Researcher: The target is an OST-HTH/LOTUS domain-containing protein from Sphingomonadaceae, possibly just one domain of it. The site spans helices, strands and loops, and the binder is a nanobody.

Target sequence: MKKPPTAAVPLIRTALAQLDDLDSWHSLGAVGSRLNVLLSDFDPRTYGCSKLLSLIEKSGAFNVRRDDLRVYIRPKKD

Starting nanobody: QVQLQESGGGLVQAGGSLRLSCAASGRTFSIDYMGWFRQAPGKEREFVATISWDTGSAYYTDSVKGRFTISRDNAKNTVYLQMNSLKPDDTAVYYCAAERFIDNWWSTELIPLYWGQGTQVTVSS

Folding the sequences together gives this model.
């Protein structure tokens, strides 16, 4: 049974917080590596997504920025 | 294994608009993003805009935000770049590119694997 993309938000926020300041821009690779440390069986396919970035985009909880070929994310502010 | 066919370039006066199209054929299921790069004479190629094949999320370089809009039609395997409020600085050869993440599900860097032939956009003052 697949979970909705929003169900991944707490885990992704935890990964961001462990990398540095939660509200900083973090590279997608750093986030992915930290997620793997937090949950060794983490897999975007659990949430119906084939890629981590797709999961982040569909979750709606993160700002995404692209700098040429590199992708960075941070939580949306409310 | 992916072929890209561009169209829509041309000559336009400053403040005008153009719409570029890029049709993809072949093994398109392997593409993560499709979008546009441009190269002005004497300059390096630069990223312009890209759109996720899966989610439709669009990303732009800062100099085109608010003026350019990228969109996709997955049924036709085609992306479009609507270019409004064109400036002479937008003059360049625009290349369609199909991009893929390197390696696995958490890859950090997109690689433009396939390129179109390029279409000239010229903006006169």
């Amino acid at each position: 049974m697949k979970k909705p993309p929003t169900a991944a938000v707490p885990l992704i926020r935890t990964a961001l917080a462990q990398l540095d300041d939660l509200d900083s821009w973090h590279s997608l690779g750093a986030v992915g590596s930290r997620l793997n440390v937090l949950l060794s069986d983490f897999d975007p396919r659990t949430y119906g997504c084939s890629k981590l970035l797709s999961l982040i985009e569909k979750s709606g909880a993160f700002n995404v920025r692209r700098d040429d070929l590199r992708v960075y994310i941070r939580p949306k502010k409310d | 294994q992916v072929q890209l066919q561009e169209s829509g370039g041309g000559l336009v006066q400053a403040g005008g608009s153009l719409r570029l199209s890029c049709a993809a054929s072949g093994r398109t299921f392997s593409i993560d993003y499709m979008g546009w790069f441009r190269q002005a004479p004497g300059k390096e190629r630069e990223f312009v805009a890209t759109i996720s094949w899966d989610t439709g999320s669009a990303y732009y370089t800062d100099s085109v935000k608010g003026r350019f809009t990228i969109s996709r039609d997955n049924a036709k395997n085609t992306v479009y770049l609507q270019m409004n409020s064109l400036k002479p600085d937008d003059t360049a050869v625009y290349y369609c590119a199909a991009e893929r993440f390197i390696d696995n599900w958490w890859s950090t860097e997109l690689i433009p694997l396939y390129w179109g032939q390029g279409t000239q956009v010229t903006v006169s003052s």

Modeller: Structures and binding changes alike are computed, not measured. Numbering runs sequentially along each chain, without an antibody scheme. Each design is built on and compared with the best so far, the incumbent.

Researcher: What about asparagine in place of Ser52 in CDR2, with glycine in place of Leu110 in CDR3?

Modeller: That scores below the starting design. Ser52 grazes the target's Glu57, and Leu110 its Arg66, Leu69 and Val71. The variant has no reliable pose, so its contacts are unknown, though glycine would remove a hydrophobic side chain from that patch.

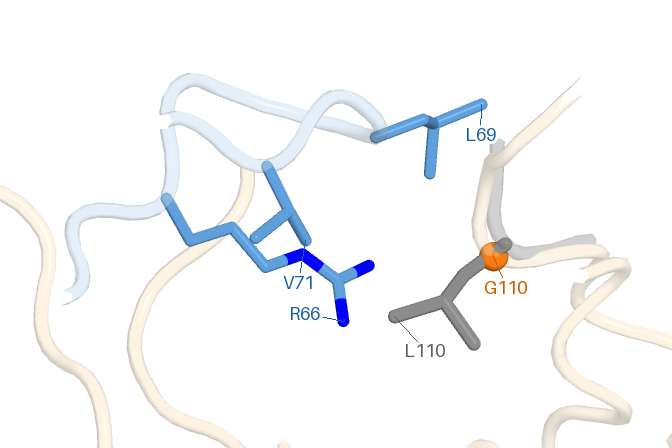
Glycine in place of Leu110 near target Arg66, Leu69 and Val71, with the old side chain gray, the new residue orange and the target's residues blue. The close-ups each come from a single predicted structure, whose polar contacts are dashed; only those that persist from model to model count as bonds in the text.

Researcher: And tryptophan in place of Thr108 with glutamate in place of Leu110, both in CDR3?

Modeller: The predicted effect is negative. Thr108 rests on the target's Leu28 and Gly29, where tryptophan may not fit, and glutamate would bring charge near the target's Leu69 and Val71. With the pose uncertain, both are guesses.

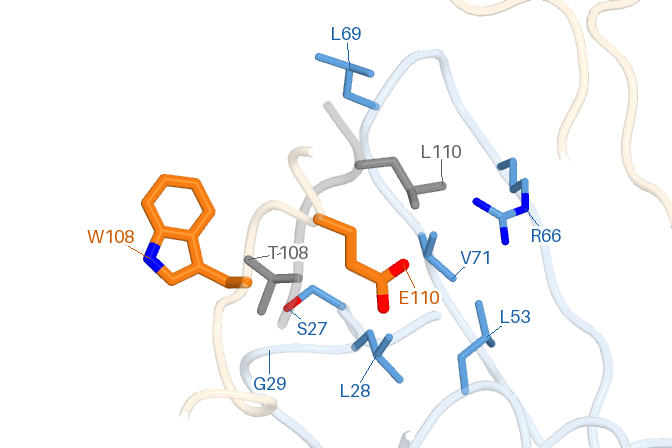
Tryptophan at 108 and glutamate at 110, with target Leu28, Gly29, Arg66, Leu69 and Val71.

Researcher: Leucine in place of Asn104, in CDR3?

Modeller: It is predicted to be neutral, so the incumbent stays. Asn104 has no lasting target contact to lose, and the leucine variant cannot be placed reliably.

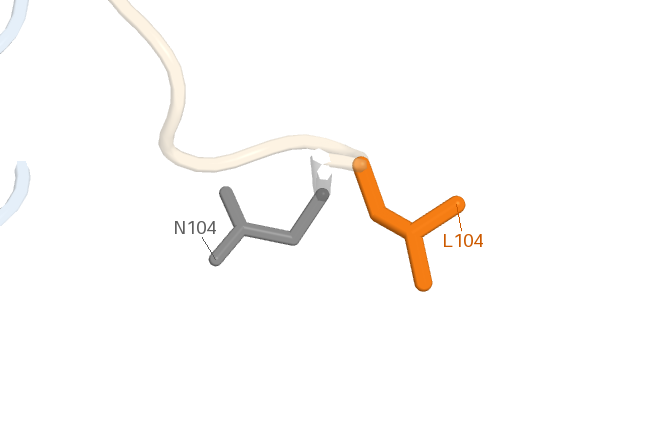
Leucine in place of Asn104, with no target residue close enough to draw.

Researcher: Aspartate in place of Thr50 in CDR2, plus methionine in place of Thr108?

Modeller: The pair is predicted to weaken binding. Thr50 lies against the target's Arg66, and Thr108 against its Leu28 and Gly29. Aspartate might seem a natural partner for arginine, but no trustworthy pose emerges, and the mutations' effects can't be separated.

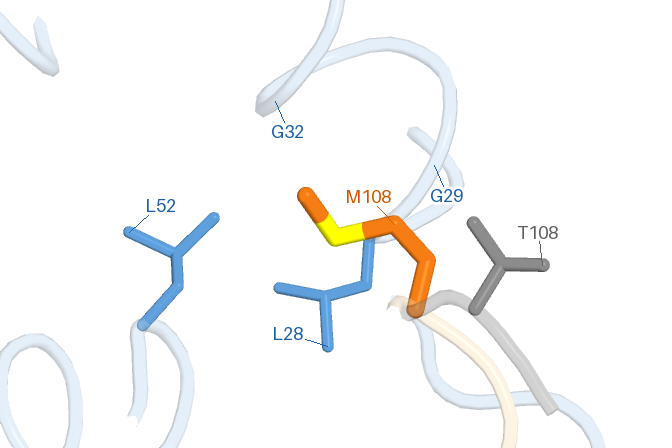
Methionine in place of Thr108, with target Leu28, Gly29, Gly32 and Leu52.

Researcher: Tyrosine in place of Leu110?

Modeller: This scores above the incumbent and replaces it. Where leucine only brushes the target's Arg66, Leu69 and Val71, tyrosine packs against all three and adds a backbone-to-backbone hydrogen bond with Leu69. The broad ring probably fills the patch better.

Elsewhere, binder Asp32 gains a salt bridge to target Lys51, and binder Phe101 reaches target Val71. Less favorably, binder Arg100 approaches the like-charged Lys51, and binder Trp106 leaves target Gly32.

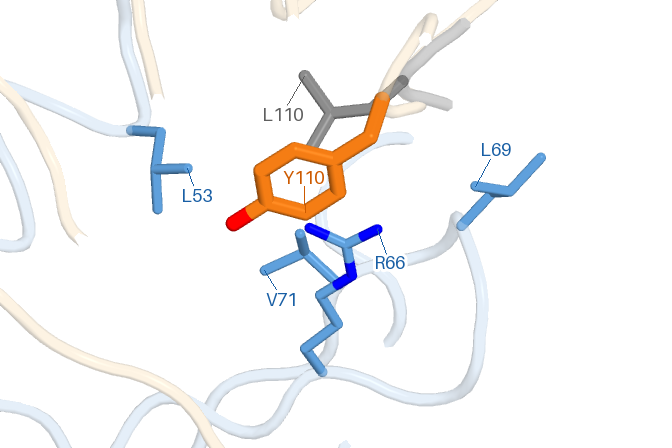
Tyrosine in place of Leu110, with target Leu53, Arg66, Leu69 and Val71.

Researcher: Asparagine in place of Ser107 in CDR3, with phenylalanine in place of Tyr110?

Modeller: They are predicted to improve binding, and both carry forward. Phenylalanine keeps tyrosine's packing and backbone bond, suggesting the hydroxyl is dispensable. Neither residue at 107 holds a target contact, so the contacts don't explain the gain.

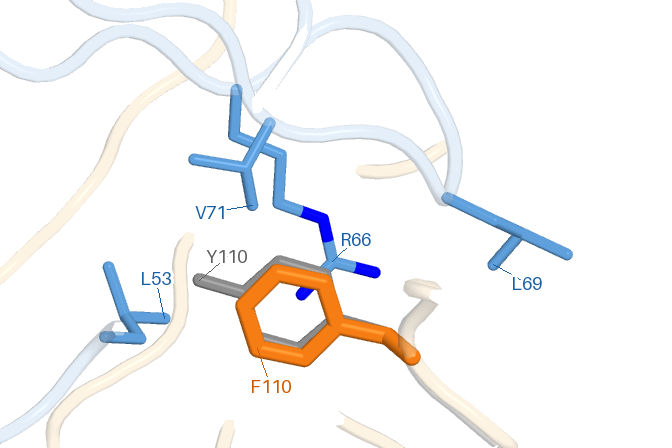
Phenylalanine in place of Tyr110, with target Leu53, Arg66, Leu69 and Val71.

Researcher: In CDR1, serine in place of Asp32 and glycine in place of Tyr33?

Modeller: The predicted effect is strongly negative. Asp32 pairs with the target's Lys51, and Tyr33 hydrogen-bonds to its Glu57. The variant's pose is unresolved, but serine lacks the charge and glycine the side chain for those interactions.

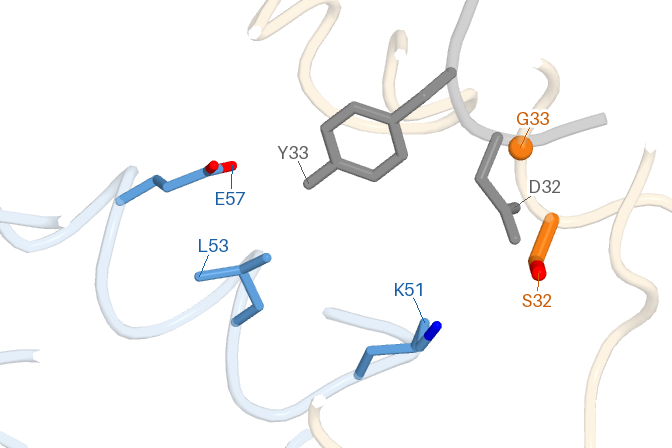
Serine at 32 and glycine at 33, with target Lys51, Leu53 and Glu57.

Researcher: Histidine in place of Tyr33, with tyrosine in place of Asp103 in CDR3?

Modeller: This scores far below the incumbent. Asp103 nestles against the target's Lys51 and Leu52 and hydrogen-bonds to the backbone of its Leu52 and Leu53. Tyrosine may be too bulky there, and histidine too short to reach target Glu57, though no dependable pose confirms either.

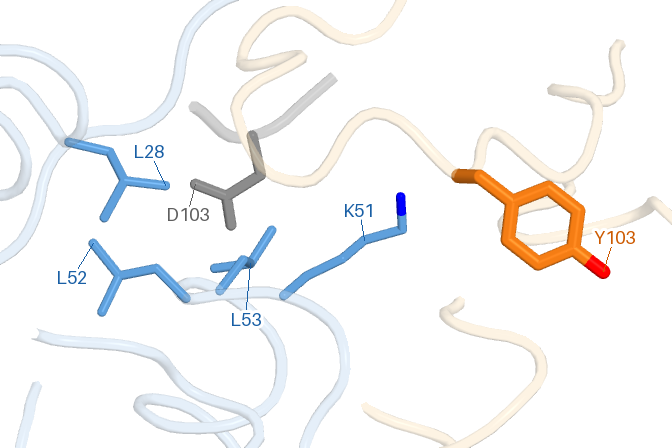
Tyrosine in place of Asp103, laid onto the earlier design's pose, with target Leu28, Lys51, Leu52 and Leu53.

Researcher: Proline in place of Thr50 and serine in place of Asp54, both in CDR2?

Modeller: Binding is predicted to weaken sharply, and the pose is uncertain. Serine cannot keep Asp54's salt bridge to the target's Lys58, while proline could distort the backbone where Thr50 meets target Arg66.

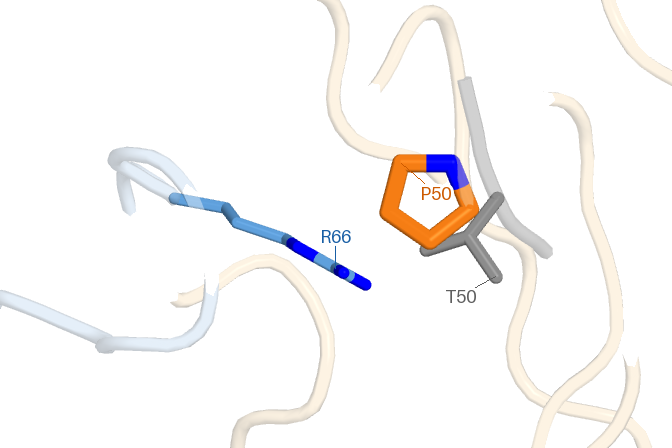
Proline in place of Thr50, laid onto the earlier design's pose, with target Arg66.

Researcher: Glutamine in place of Asp32, alone?

Modeller: It is predicted to be deleterious. The salt bridge with the target's Lys51 gives way to a glancing contact. As the only mutation, it suggests that negative charge matters here and a neutral amide is a poor substitute.

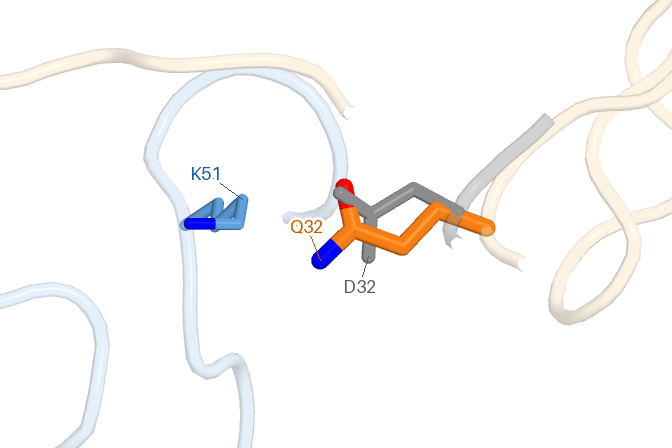
Glutamine in place of Asp32, with target Lys51.

Researcher: Arginine in place of Ser52 and isoleucine in place of Tyr59, in CDR2?

Modeller: Together they are predicted to impair binding severely. Tyr59 hydrogen-bonds to the target's Glu57 and lies against its Val64 and Arg66. Isoleucine has neither ring nor hydroxyl, and arginine may crowd serine's small space beside that glutamate. No credible pose settles which matters.

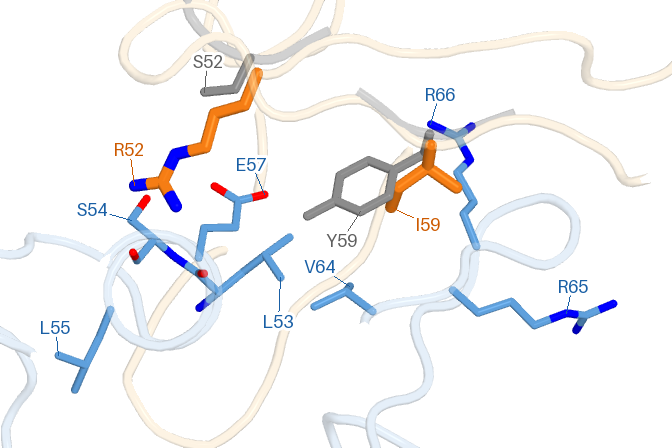
Isoleucine at 59 and arginine at 52, laid onto the earlier design's pose, with target Glu57, Val64 and Arg66.

Researcher: Tryptophan in place of Asp103?

Modeller: That scores far below the incumbent. Tryptophan packs against the target's Gly32, Phe42, Pro44 and Leu52, but loses aspartate's hydrogen bonds to the backbone of target Leu52 and Leu53. Hydrophobic contact apparently cannot repay the loss of a compact, well-placed acceptor.

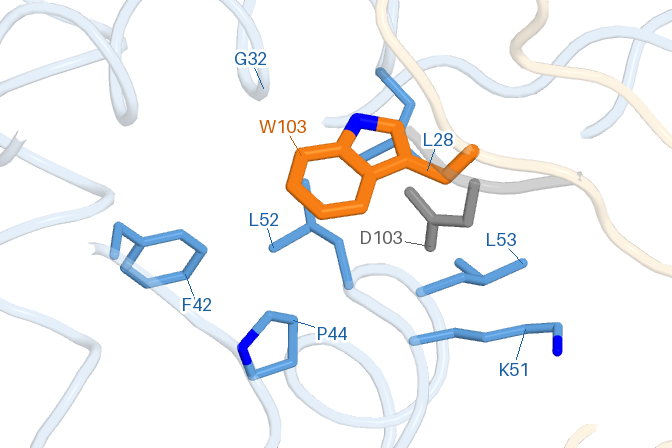
Tryptophan in place of Asp103, with target Gly32, Phe42, Pro44, Leu52 and Leu53.

Researcher: Methionine in place of Tyr59, with glutamine in place of Glu99 in CDR3?

Modeller: The predicted effect is large and negative. Glu99 forms a salt bridge with the target's Arg66, which Tyr59 also touches. The variant can't be positioned reliably, but it lacks both that charge and the hydroxyl that bonds to target Glu57.

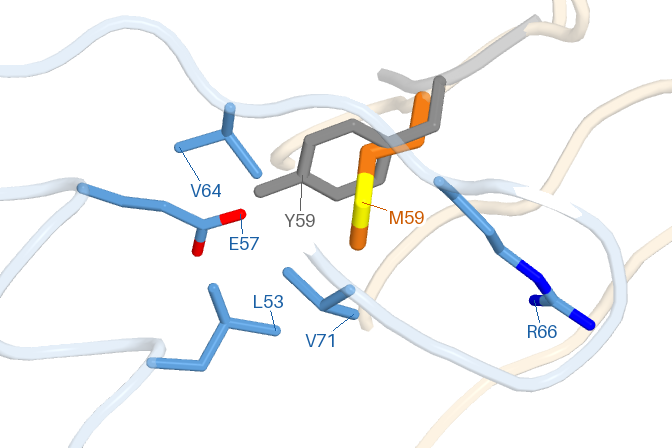
Methionine in place of Tyr59, with target Glu57, Val64 and Arg66.

Researcher: Glutamate in place of Asp103 and histidine in place of Pro112, in CDR3?

Modeller: They are predicted to be highly deleterious, and give no clear pose. Glutamate keeps the charge, but its extra carbon may misalign the bonds to the target's backbone. Histidine could equally upset Pro112's fit against target Leu69.

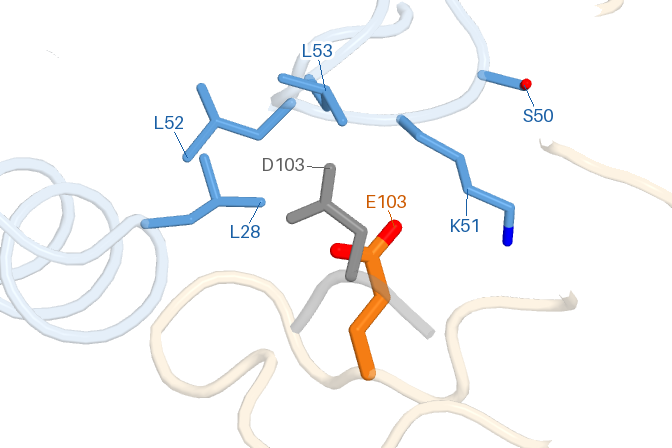
Glutamate in place of Asp103, with target Lys51, Leu52 and Leu53.

Researcher: Aspartate in place of Glu99, with tryptophan in place of Phe110?

Modeller: This is predicted to weaken binding greatly. Aspartate may fall short of the target's Arg66, and tryptophan may overfill the patch that arginine forms with Leu69 and Val71. Without a firm pose, both remain conjecture.

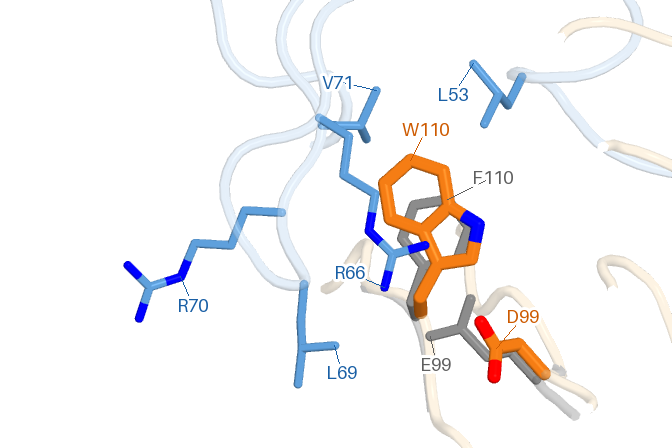
Tryptophan at 110 and aspartate at 99, with target Arg66, Leu69 and Val71.

Researcher: Serine in place of Ile102 in CDR3, with tyrosine in place of Phe110?

Modeller: The design scores far below the incumbent. Tyrosine keeps phenylalanine's contacts, and neither residue at 102 steadily touches the target. However, binder Asp103 loses its bond to target Leu53's backbone, and binder Trp105 a backbone hydrogen bond with target Ser33. Since tyrosine served well earlier, serine may be unsettling the loop, but it isn't tested alone.

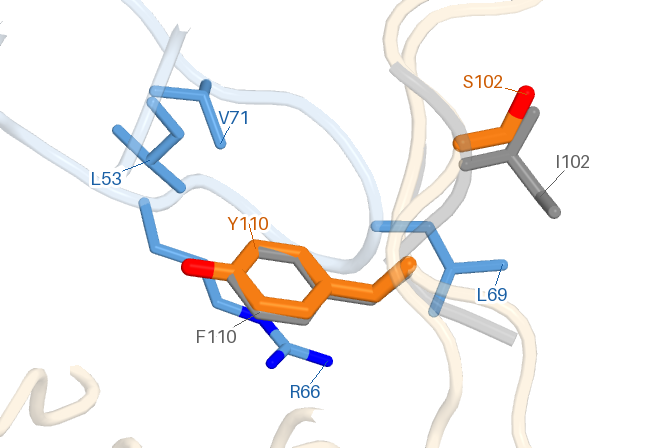
Tyrosine at 110 and serine at 102, with target Leu53, Arg66, Leu69 and Val71.

Researcher: In CDR2, leucine in place of Trp53 and alanine in place of Ser57?

Modeller: These are predicted to strengthen binding, making a new incumbent. Alanine sits against the target's Glu57 just as serine does, and binder position 53 has no lasting contact either way. The contacts offer no explanation, and neither mutation can take sole credit.

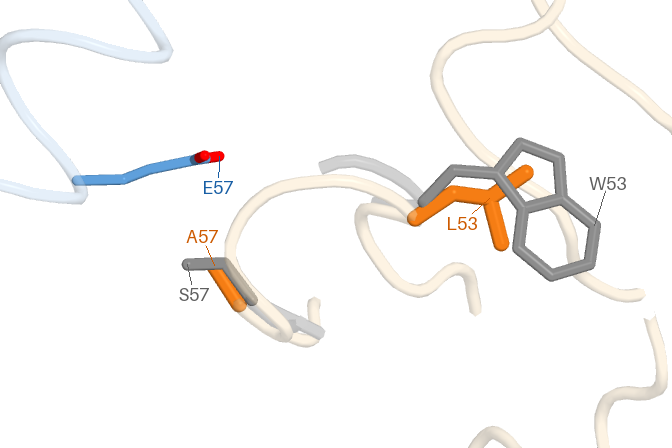
Alanine at binder position 57 and leucine at 53, with target Glu57.

Researcher: Aspartate in place of Phe29 in CDR1, with serine in place of Trp106 in CDR3?

Modeller: The predicted effect is negligible, so neither is kept. In this incumbent, neither position holds a steady target contact, and the replacements add none.

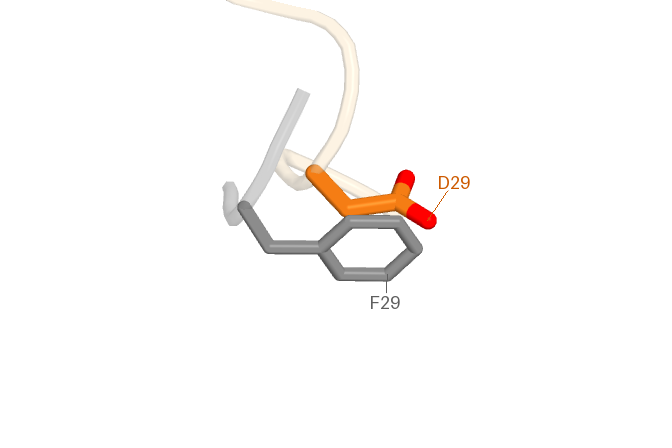
Aspartate in place of Phe29, with no target residue close enough to draw.

Researcher: Aspartate in place of Phe29 again, with threonine in place of Ile102?

Modeller: It scores about level with the incumbent, which stays. Neither position engages the target, before or after. Threonine is branched like isoleucine, so it might preserve the loop's shape better than serine.

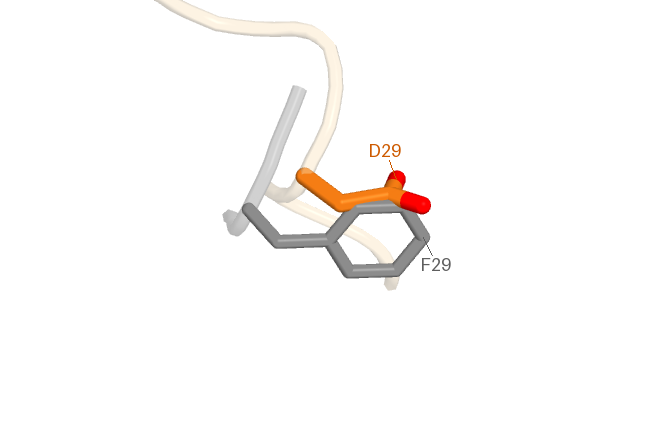
Aspartate in place of Phe29, with no target residue within drawing range.

Researcher: Which design comes out best overall?

Modeller: The one carrying Leu53, Ala57, Asn107 and Phe110. It scores far above the start, with a moderately confident predicted interface.

Final nanobody: QVQLQESGGGLVQAGGSLRLSCAASGRTFSIDYMGWFRQAPGKEREFVATISLDTGAAYYTDSVKGRFTISRDNAKNTVYLQMNSLKPDDTAVYYCAAERFIDNWWNTEFIPLYWGQGTQVTVSS

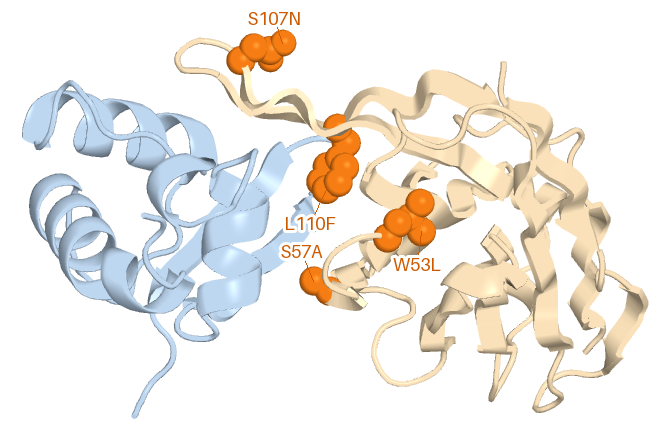
The whole final complex, with the target pale blue, the binder pale orange and side chains differing from the start as orange spheres.

Researcher: What does this target want from a binder?

Modeller: The predictions favor a single aromatic ring at binder position 110, against the target's Arg66, Leu69 and Val71, and a compact aspartate at 103, bonding to the backbone of its Leu52 and Leu53. They also favor acids facing its basic residues: Asp32 for Lys51, Asp54 for Lys58 and Glu99 for Arg66. Binder Tyr33 and Tyr59 supply hydrogen bonds to target Glu57, while binder Phe101 covers target Leu28, Leu53 and Val71.

Single mutations support the choices at 32, 103 and 110; the rest depend on paired mutations or modelled contacts. The predictions argue against neutralizing those acids, replacing those tyrosines or putting bulk at 103, and more tentatively against enlarging Thr108 or shrinking Ile102 to serine. Binder positions 29, 104 and 106 appear tolerant, but the substitutions tried there bring no predicted gain.